User: This nanobody is a candidate binder for the control protein C.SmaI from Enterobacterales.

Target: MPDADICFMDIKEILAENVRSYRNINNLSQEQLAEISGLHRTYIGSVERKERNVTLSTLIILAKALNTSVPKLLTRQGLKNEQG

Starting design: DVQLQESGGGSVQAGGSLTLSCTASGLIFSKYLMGWYRQAPGKERELIATISSRGRTIYKDSVQGRFIITRDNTGDNTKSTVTLQMNRLKPEDTAVYYCNTVNVMTAEETWGQGTRVTVSS

Co-folded model of the target and the binder:
């Protein structure tokens, strides 16, 4: 249920849900993703809690660590993760 | 500048093994994520194995248990050699394999020229 007034918040939510989903697909803890990506575990946690604006560089690193792509990280993946 | 030299490709029968090697030089810090991609004809390049500077590995499911990535840093940390031991090779593993490094602080990537692996049945 996106609308123009909350489009920015939708992107943070989409990213948070996709990072968690791809991390689980790869059987990674937040700590393990942090090690692979070179990011701190608390940073990974803050992304998954929708508390962090990420840079393009960070998106590139996360995508590689999660074996996916930046467009896929920023796109809803066919199943709604929102309560509907 | 990071420079990559790849070696080890070739042809092998199904069930065989090959070892790919990639030496990266020009690295000052151990903050580079290194890995192997492959690209079969007509397919997208895919990440198959990754190794962090601390030695943690991630494998694509299709190679898990058959491929082993290892990383050896020299004592001065200006060179890293990554190897990919590929066991129980299948015709589906036929591809050009690319070594890749990425600086985790800047996202700058360096790619190898590619090494061809052909697995015949």
């Amino acid at each position: 249920m996106p609308d123009a007034d909350i489009c920015f918040m939708d992107i943070k939510e989409i990213l948070a849900e996709n990072v968690r989903s791809y991390r689980n697909i790869n059987n990674l803890s937040q700590e393990q993703l942090a090690e692979i990506s070179g990011l701190h575990r608390t940073y990974i946690g803050s992304v998954e809690r929708k508390e962090r604006n990420v840079t393009l560089s960070t998106l590139i690193i996360l995508a590689k660590a999660l074996n996916t792509s930046v467009p896929k990280l920023l796109t809803r993946q066919g199943l709604k993760n929102e309560q509907g | 500048d990071v420079q990559l030299q790849e070696s080890g490709g070739g042809s092998v029968q199904a069930g065989g093994s090959l070892t790919l090697s990639c030496t990266a030089s020009g690295l000052i810090f151990s903050k580079y994520l290194m890995g192997w991609y492959r690209q079969a004809p007509g397919k997208e390049r895919e990440l198959i194995a990754t190794i962090s500077s601390r030695g943690r590995t991630i494998y694509k499911d299709s190679v898990q248990g058959r491929f082993i990535i290892t990383r050896d840093n020299t004592g001065d940390n200006t060179k890293s050699t990554v190897t990919l031991q590929m066991n129980r090779l299948k015709p589906e593993d036929t591809a050009v394999y690319y070594c890749n490094t990425v600086n985790v602080m800047t996202a700058e990537e360096t790619w190898g020229q590619g090494t061809r692996v052909t697995v015949s049945s």

How does it sit?

Reply: The prediction finds no reliable placement for it on the target. All structures and binding effects here are computed, not measured. Residues are numbered sequentially along each chain, without an antibody numbering scheme. Mutations are always in the binder, and each trial is compared with the baseline, the best design so far.

User: What does V102F in CDR3 do?

Reply: The predicted effect is neutral, so the baseline stays. F102 lies against the target's I60, I61 and K64, a plausible surface for an aromatic ring, but these contacts bring no clear gain.

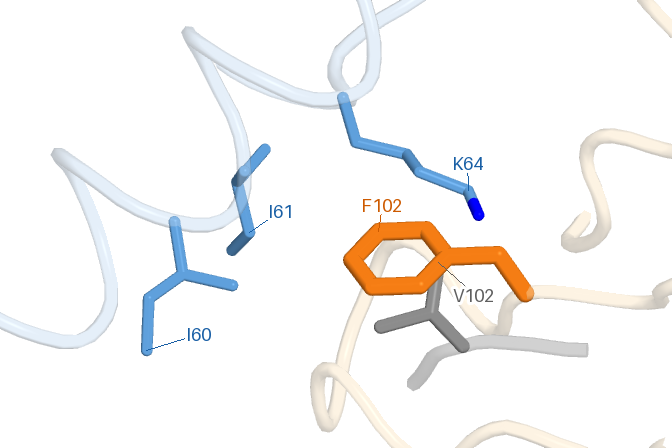
V102F beside target I60, I61 and K64, with the old side chain gray, the new one orange and target residues blue. The close-ups each come from a single predicted structure, whose polar contacts are dashed; the text follows the consensus of the predictions, so the two can differ.

User: And V104L, in the same loop?

Reply: It ranks better and becomes the baseline. The design now has a defined pose, with L104 against the target's S37 and I61. Leucine reaches farther than valine, which may help it cover the hydrophobic I61.

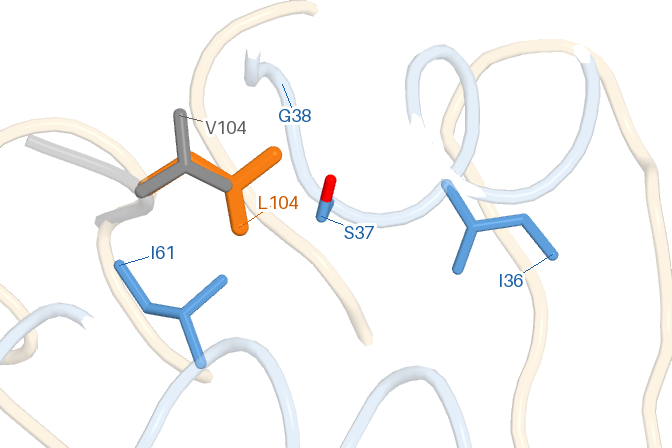
V104L with target I36, S37, G38 and I61.

User: What about R56K in CDR2 with E109G in CDR3?

Reply: The pair ranks far worse, and the pose becomes uncertain. Binder R56 rests on target Q32 and I36 and forms a salt bridge with E35, while binder E109 forms another with K64. Lysine keeps the charge in a different shape, and glycine removes the acid altogether. Either could be responsible.

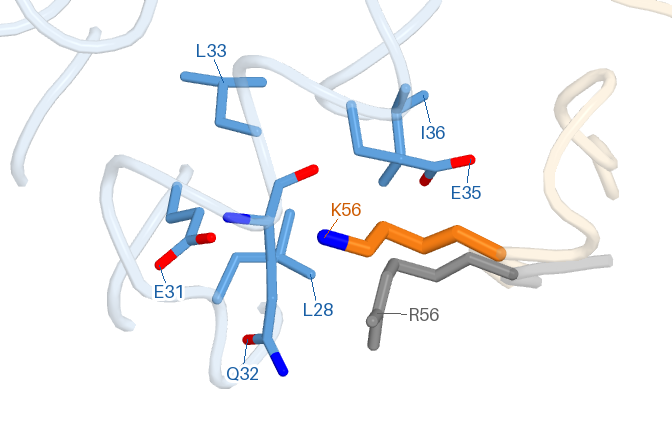
R56K overlaid on the baseline pose, near target Q32, E35 and I36.

User: How do L33F, S52N and Y59H fare?

Reply: Their predicted effect is strongly negative. In the baseline, the binder's L33 in CDR1 touches target I36 and K64. In CDR2, S52 touches I36 and Y59 makes a backbone hydrogen bond to target N67. The variant has no dependable pose, perhaps because larger side chains crowd I36, though no mutation is isolated.

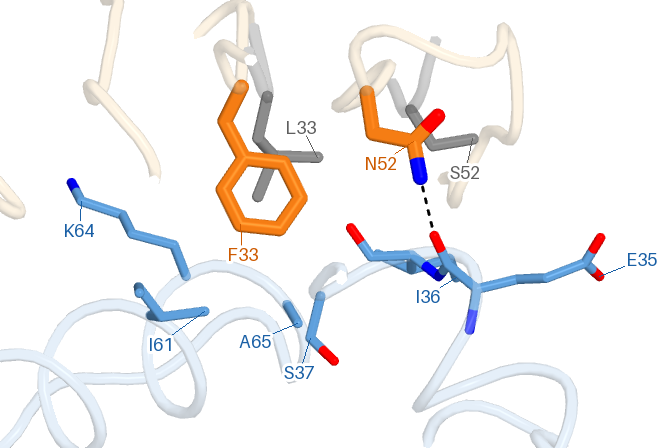
L33F and S52N near target E35, I36 and K64.

User: What happens with Y59F, V102I and L104Y?

Reply: The ranking is essentially unchanged, and the baseline stands. F59 keeps the backbone bond to target N67, which needs no hydroxyl. I102 adds target I61 to valine's contact with K64, while Y104 keeps S37 and trades I61 for G38. Elsewhere, binder I58 and T106 engage target L28 and S57 respectively, but binder L33 leaves I36. Gains and losses may cancel.

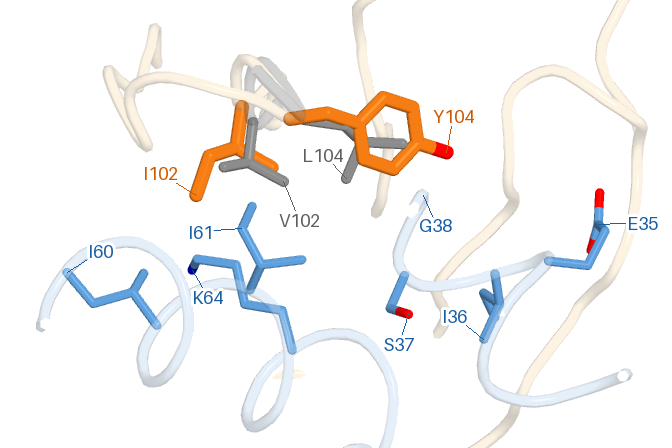
L104Y and V102I with target S37, G38, I61 and K64.

User: And T50M with I58Y, both in CDR2?

Reply: This variant ranks far worse and cannot be placed reliably. Binder T50 only grazes target K64, whereas I58 nestles against target N26, I36 and N67. Tyrosine may be too bulky there, but the pair does not separate its effect from methionine's.

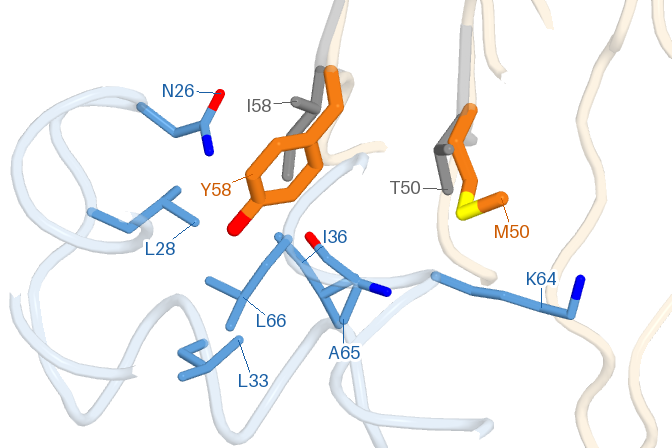
I58Y and T50M overlaid on the baseline pose, near target N26, L28, I36 and K64.

User: What about S52Q, Y59G and A107Q?

Reply: Together they have a large negative predicted effect, leaving no settled pose. Binder S52 sits against target I36, and A107 in CDR3 against S57, I60 and I61. Glutamine brings polar bulk to both largely hydrophobic spots, and glycine may loosen the backbone that bonds to target N67. Any of these could matter.

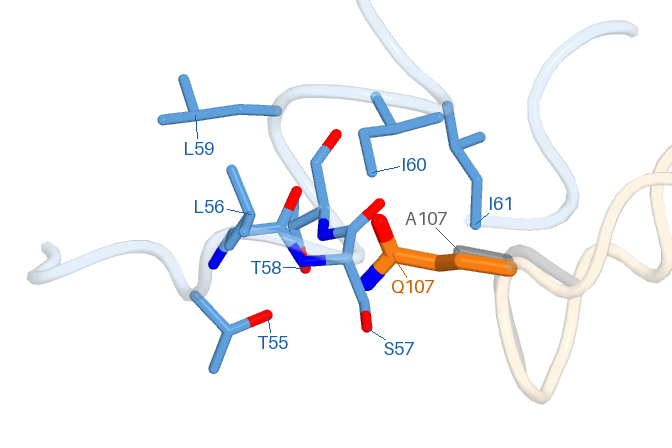
A107Q overlaid on the baseline pose, near target S57, I60 and I61.

User: How does V102D do with L104V?

Reply: It ranks far worse, with no convincing placement. Binder V102 touches target K64, and L104 touches S37 and I61. Aspartate might pair with the lysine but would put charge beside a hydrophobic patch. L104V also undoes the earlier gain, so aspartate's share is unknown.

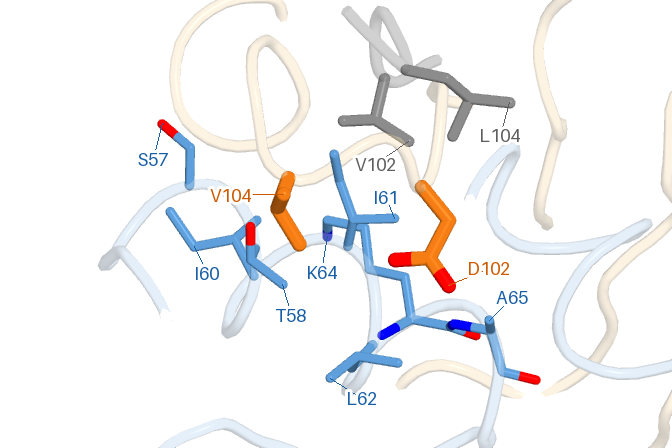
L104V and V102D overlaid on the baseline pose, near target I60, I61 and K64.

User: And T50D alone?

Reply: The predicted effect is strongly negative. Threonine's faint contact with target K64 gives way to an uncertain pose, with no dependable salt bridge. Binder E109 already pairs with that lysine, and another acid may be costly to bury.

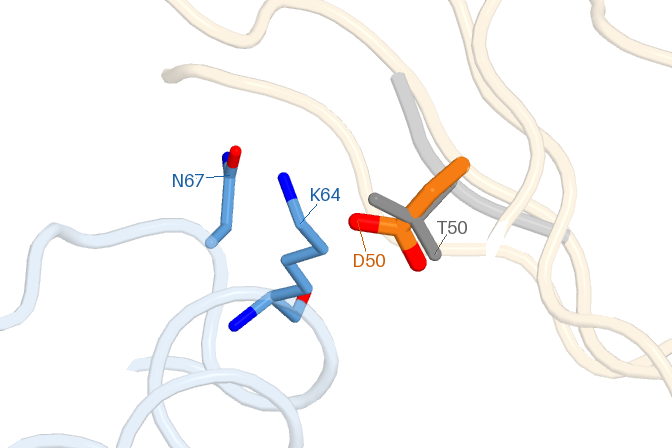
T50D overlaid on the baseline pose, near target K64 and N67.

User: What does T106L in CDR3 do?

Reply: It ranks worse, and confidence in the pose goes. Binder T106 merely brushes target S57, so the contacts do not explain the loss.

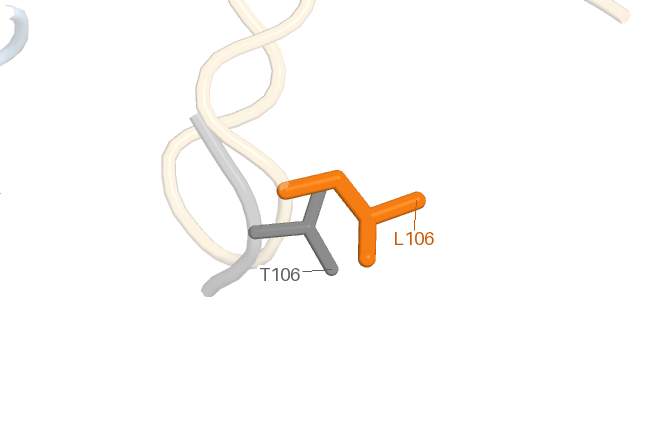
T106L, with no target residue close enough to draw.

User: What about L104H?

Reply: Histidine ranks far worse and leaves the placement unresolved. Leucine covers target S37 and I61, and a compact polar ring probably replaces that surface poorly. Tyrosine is tolerated alongside other mutations, so rings as such are not excluded.

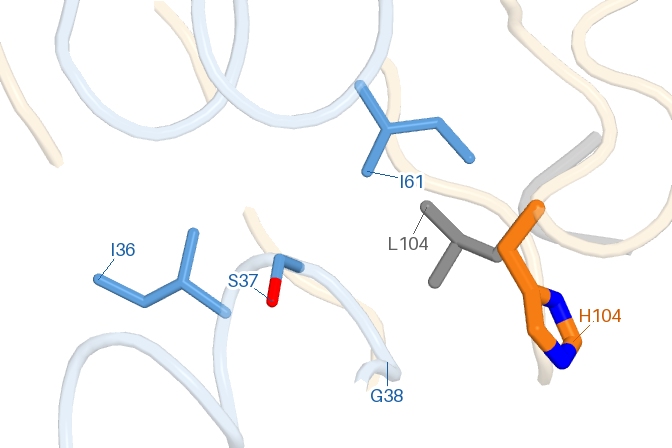
L104H with target I36, S37, G38 and I61.

User: And V102F with E109D?

Reply: The predicted effect is positive, and both mutations enter the baseline. Where valine touches only target K64, F102 also covers I60 and I61. The shorter D109 keeps the salt bridge to K64 without glutamate's additional packing. Binder L33 and L47 lose contact with K64, and Y59 loses its bond to target N67. The broader hydrophobic contact may help, but V102F alone is neutral in the starting design, so neither mutation can take sole credit.

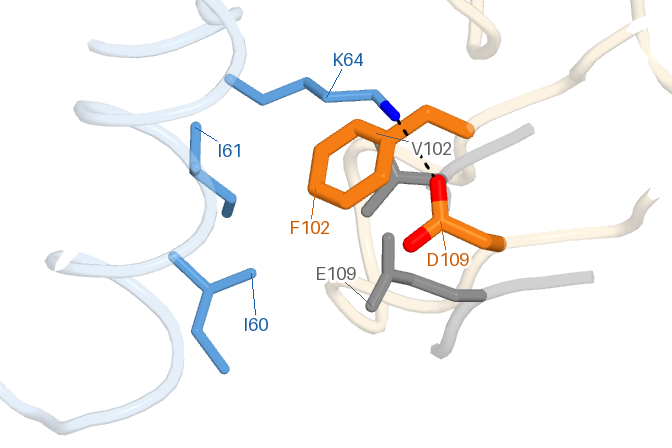
V102F and E109D with target I60, I61 and K64.

User: How does N100P in CDR3 fare?

Reply: It ranks far worse, without a trustworthy pose. Binder N100 hydrogen-bonds to target K64. Proline lacks that side-chain amide and constrains the backbone, so it may both remove the bond and distort the loop.

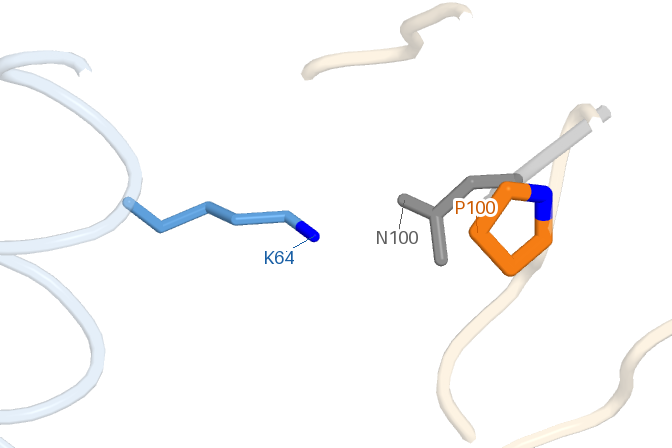
N100P overlaid on the baseline pose, near target K64.

User: And S52R?

Reply: The predicted effect is strongly negative. R52 keeps serine's contact with target I36 and adds a hydrogen bond to the backbone of E35, but binder I58 loses target N26 and N67. The long side chain may displace CDR2, costing more than the new bond returns.

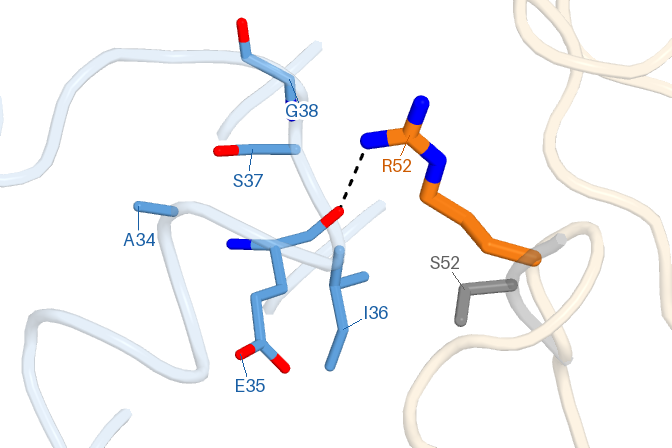
S52R with target E35, I36 and S37.

User: What about T50M, R54G and R56V, all in CDR2?

Reply: This combination ranks far better and is carried forward. M50 rests against target K64, where threonine has no steady contact. G54 replaces arginine's packing against target E35 with a backbone hydrogen bond. V56 gives up the E35 salt bridge and the L28 contact but lies against target Q32, E35 and I36. Binder S52 gains contact with E35, I58 trades target N67 for L28, and A107 leaves target S57.

Smaller side chains may let the loop settle closer to this helix, though no mutation is isolated. The salt bridge from position 56 is evidently dispensable here, and methionine can be accommodated at 50.

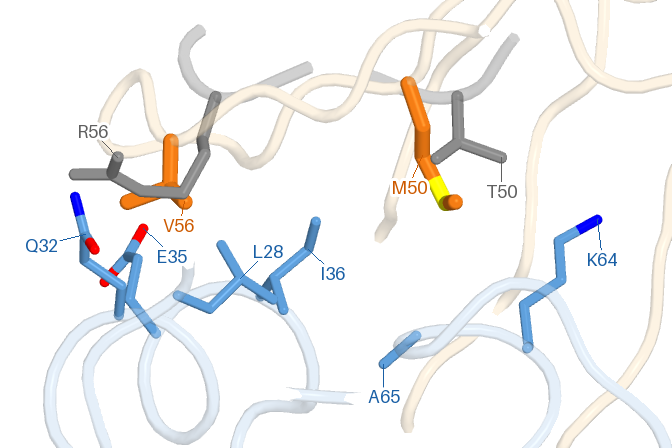
R56V and T50M with target Q32, E35, I36 and K64.

User: And S52K, S53P and F102W?

Reply: The variant ranks far worse, with no reliable pose. Binder S52 hydrogen-bonds to target E35 and touches I36, S53 skims E35, and F102 contacts target I61 and K64. Lysine or tryptophan may overfill these sites, and proline may bend CDR2. Their effects cannot be separated.

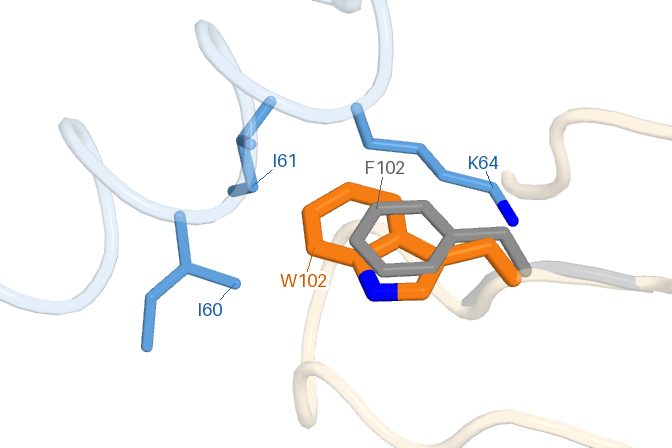
F102W overlaid on the baseline pose, near target I60, I61 and K64.

User: Which design is best overall?

Reply: The one carrying T50M, R54G, R56V, V102F, V104L and E109D. It ranks far better than the start, and its interface is predicted with confidence.

Final design: DVQLQESGGGSVQAGGSLTLSCTASGLIFSKYLMGWYRQAPGKERELIAMISSGGVTIYKDSVQGRFIITRDNTGDNTKSTVTLQMNRLKPEDTAVYYCNTFNLMTAEDTWGQGTRVTVSS

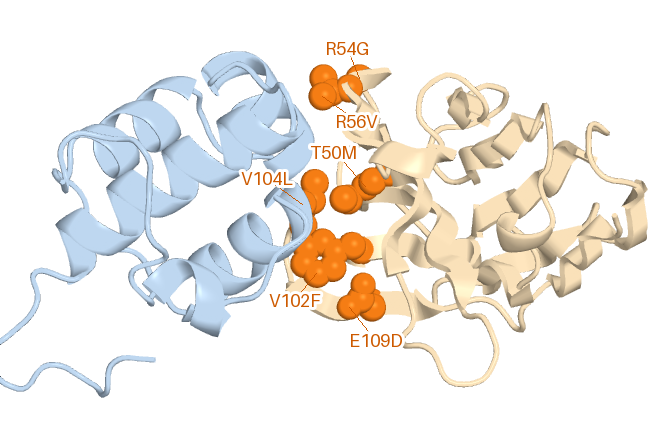
The final complex, with the target pale blue, the binder pale orange and side chains that differ from the start as orange spheres.

User: What does this target want from a binder?

Reply: The predictions favor covering two helical patches. Around target E35 and I36, they favor small residues at binder positions 52 and 54, where serine and the glycine backbone hydrogen-bond to E35. Aliphatic binder residues L33, V56 and I58 surround I36, with I58 also reaching target N26 and L28.

On the other patch, target K64 takes both polar and nonpolar partners: a salt bridge from binder D109, hydrogen bonds from N100 and framework Y37, and packing from M50 and F102. Binder F102 and A107 cover target I61 and I60 respectively. At the edges, binder L104 meets target S37, and framework L47 meets N67.

Single mutations argue against aspartate at binder position 50, arginine at 52, proline at 100, valine or histidine at 104, and leucine at 106. Every variant that enlarges S52 ranks far worse, though most carry other mutations too. Overall, the predictions favor a close fit over adding a charge simply because an opposite one lies nearby.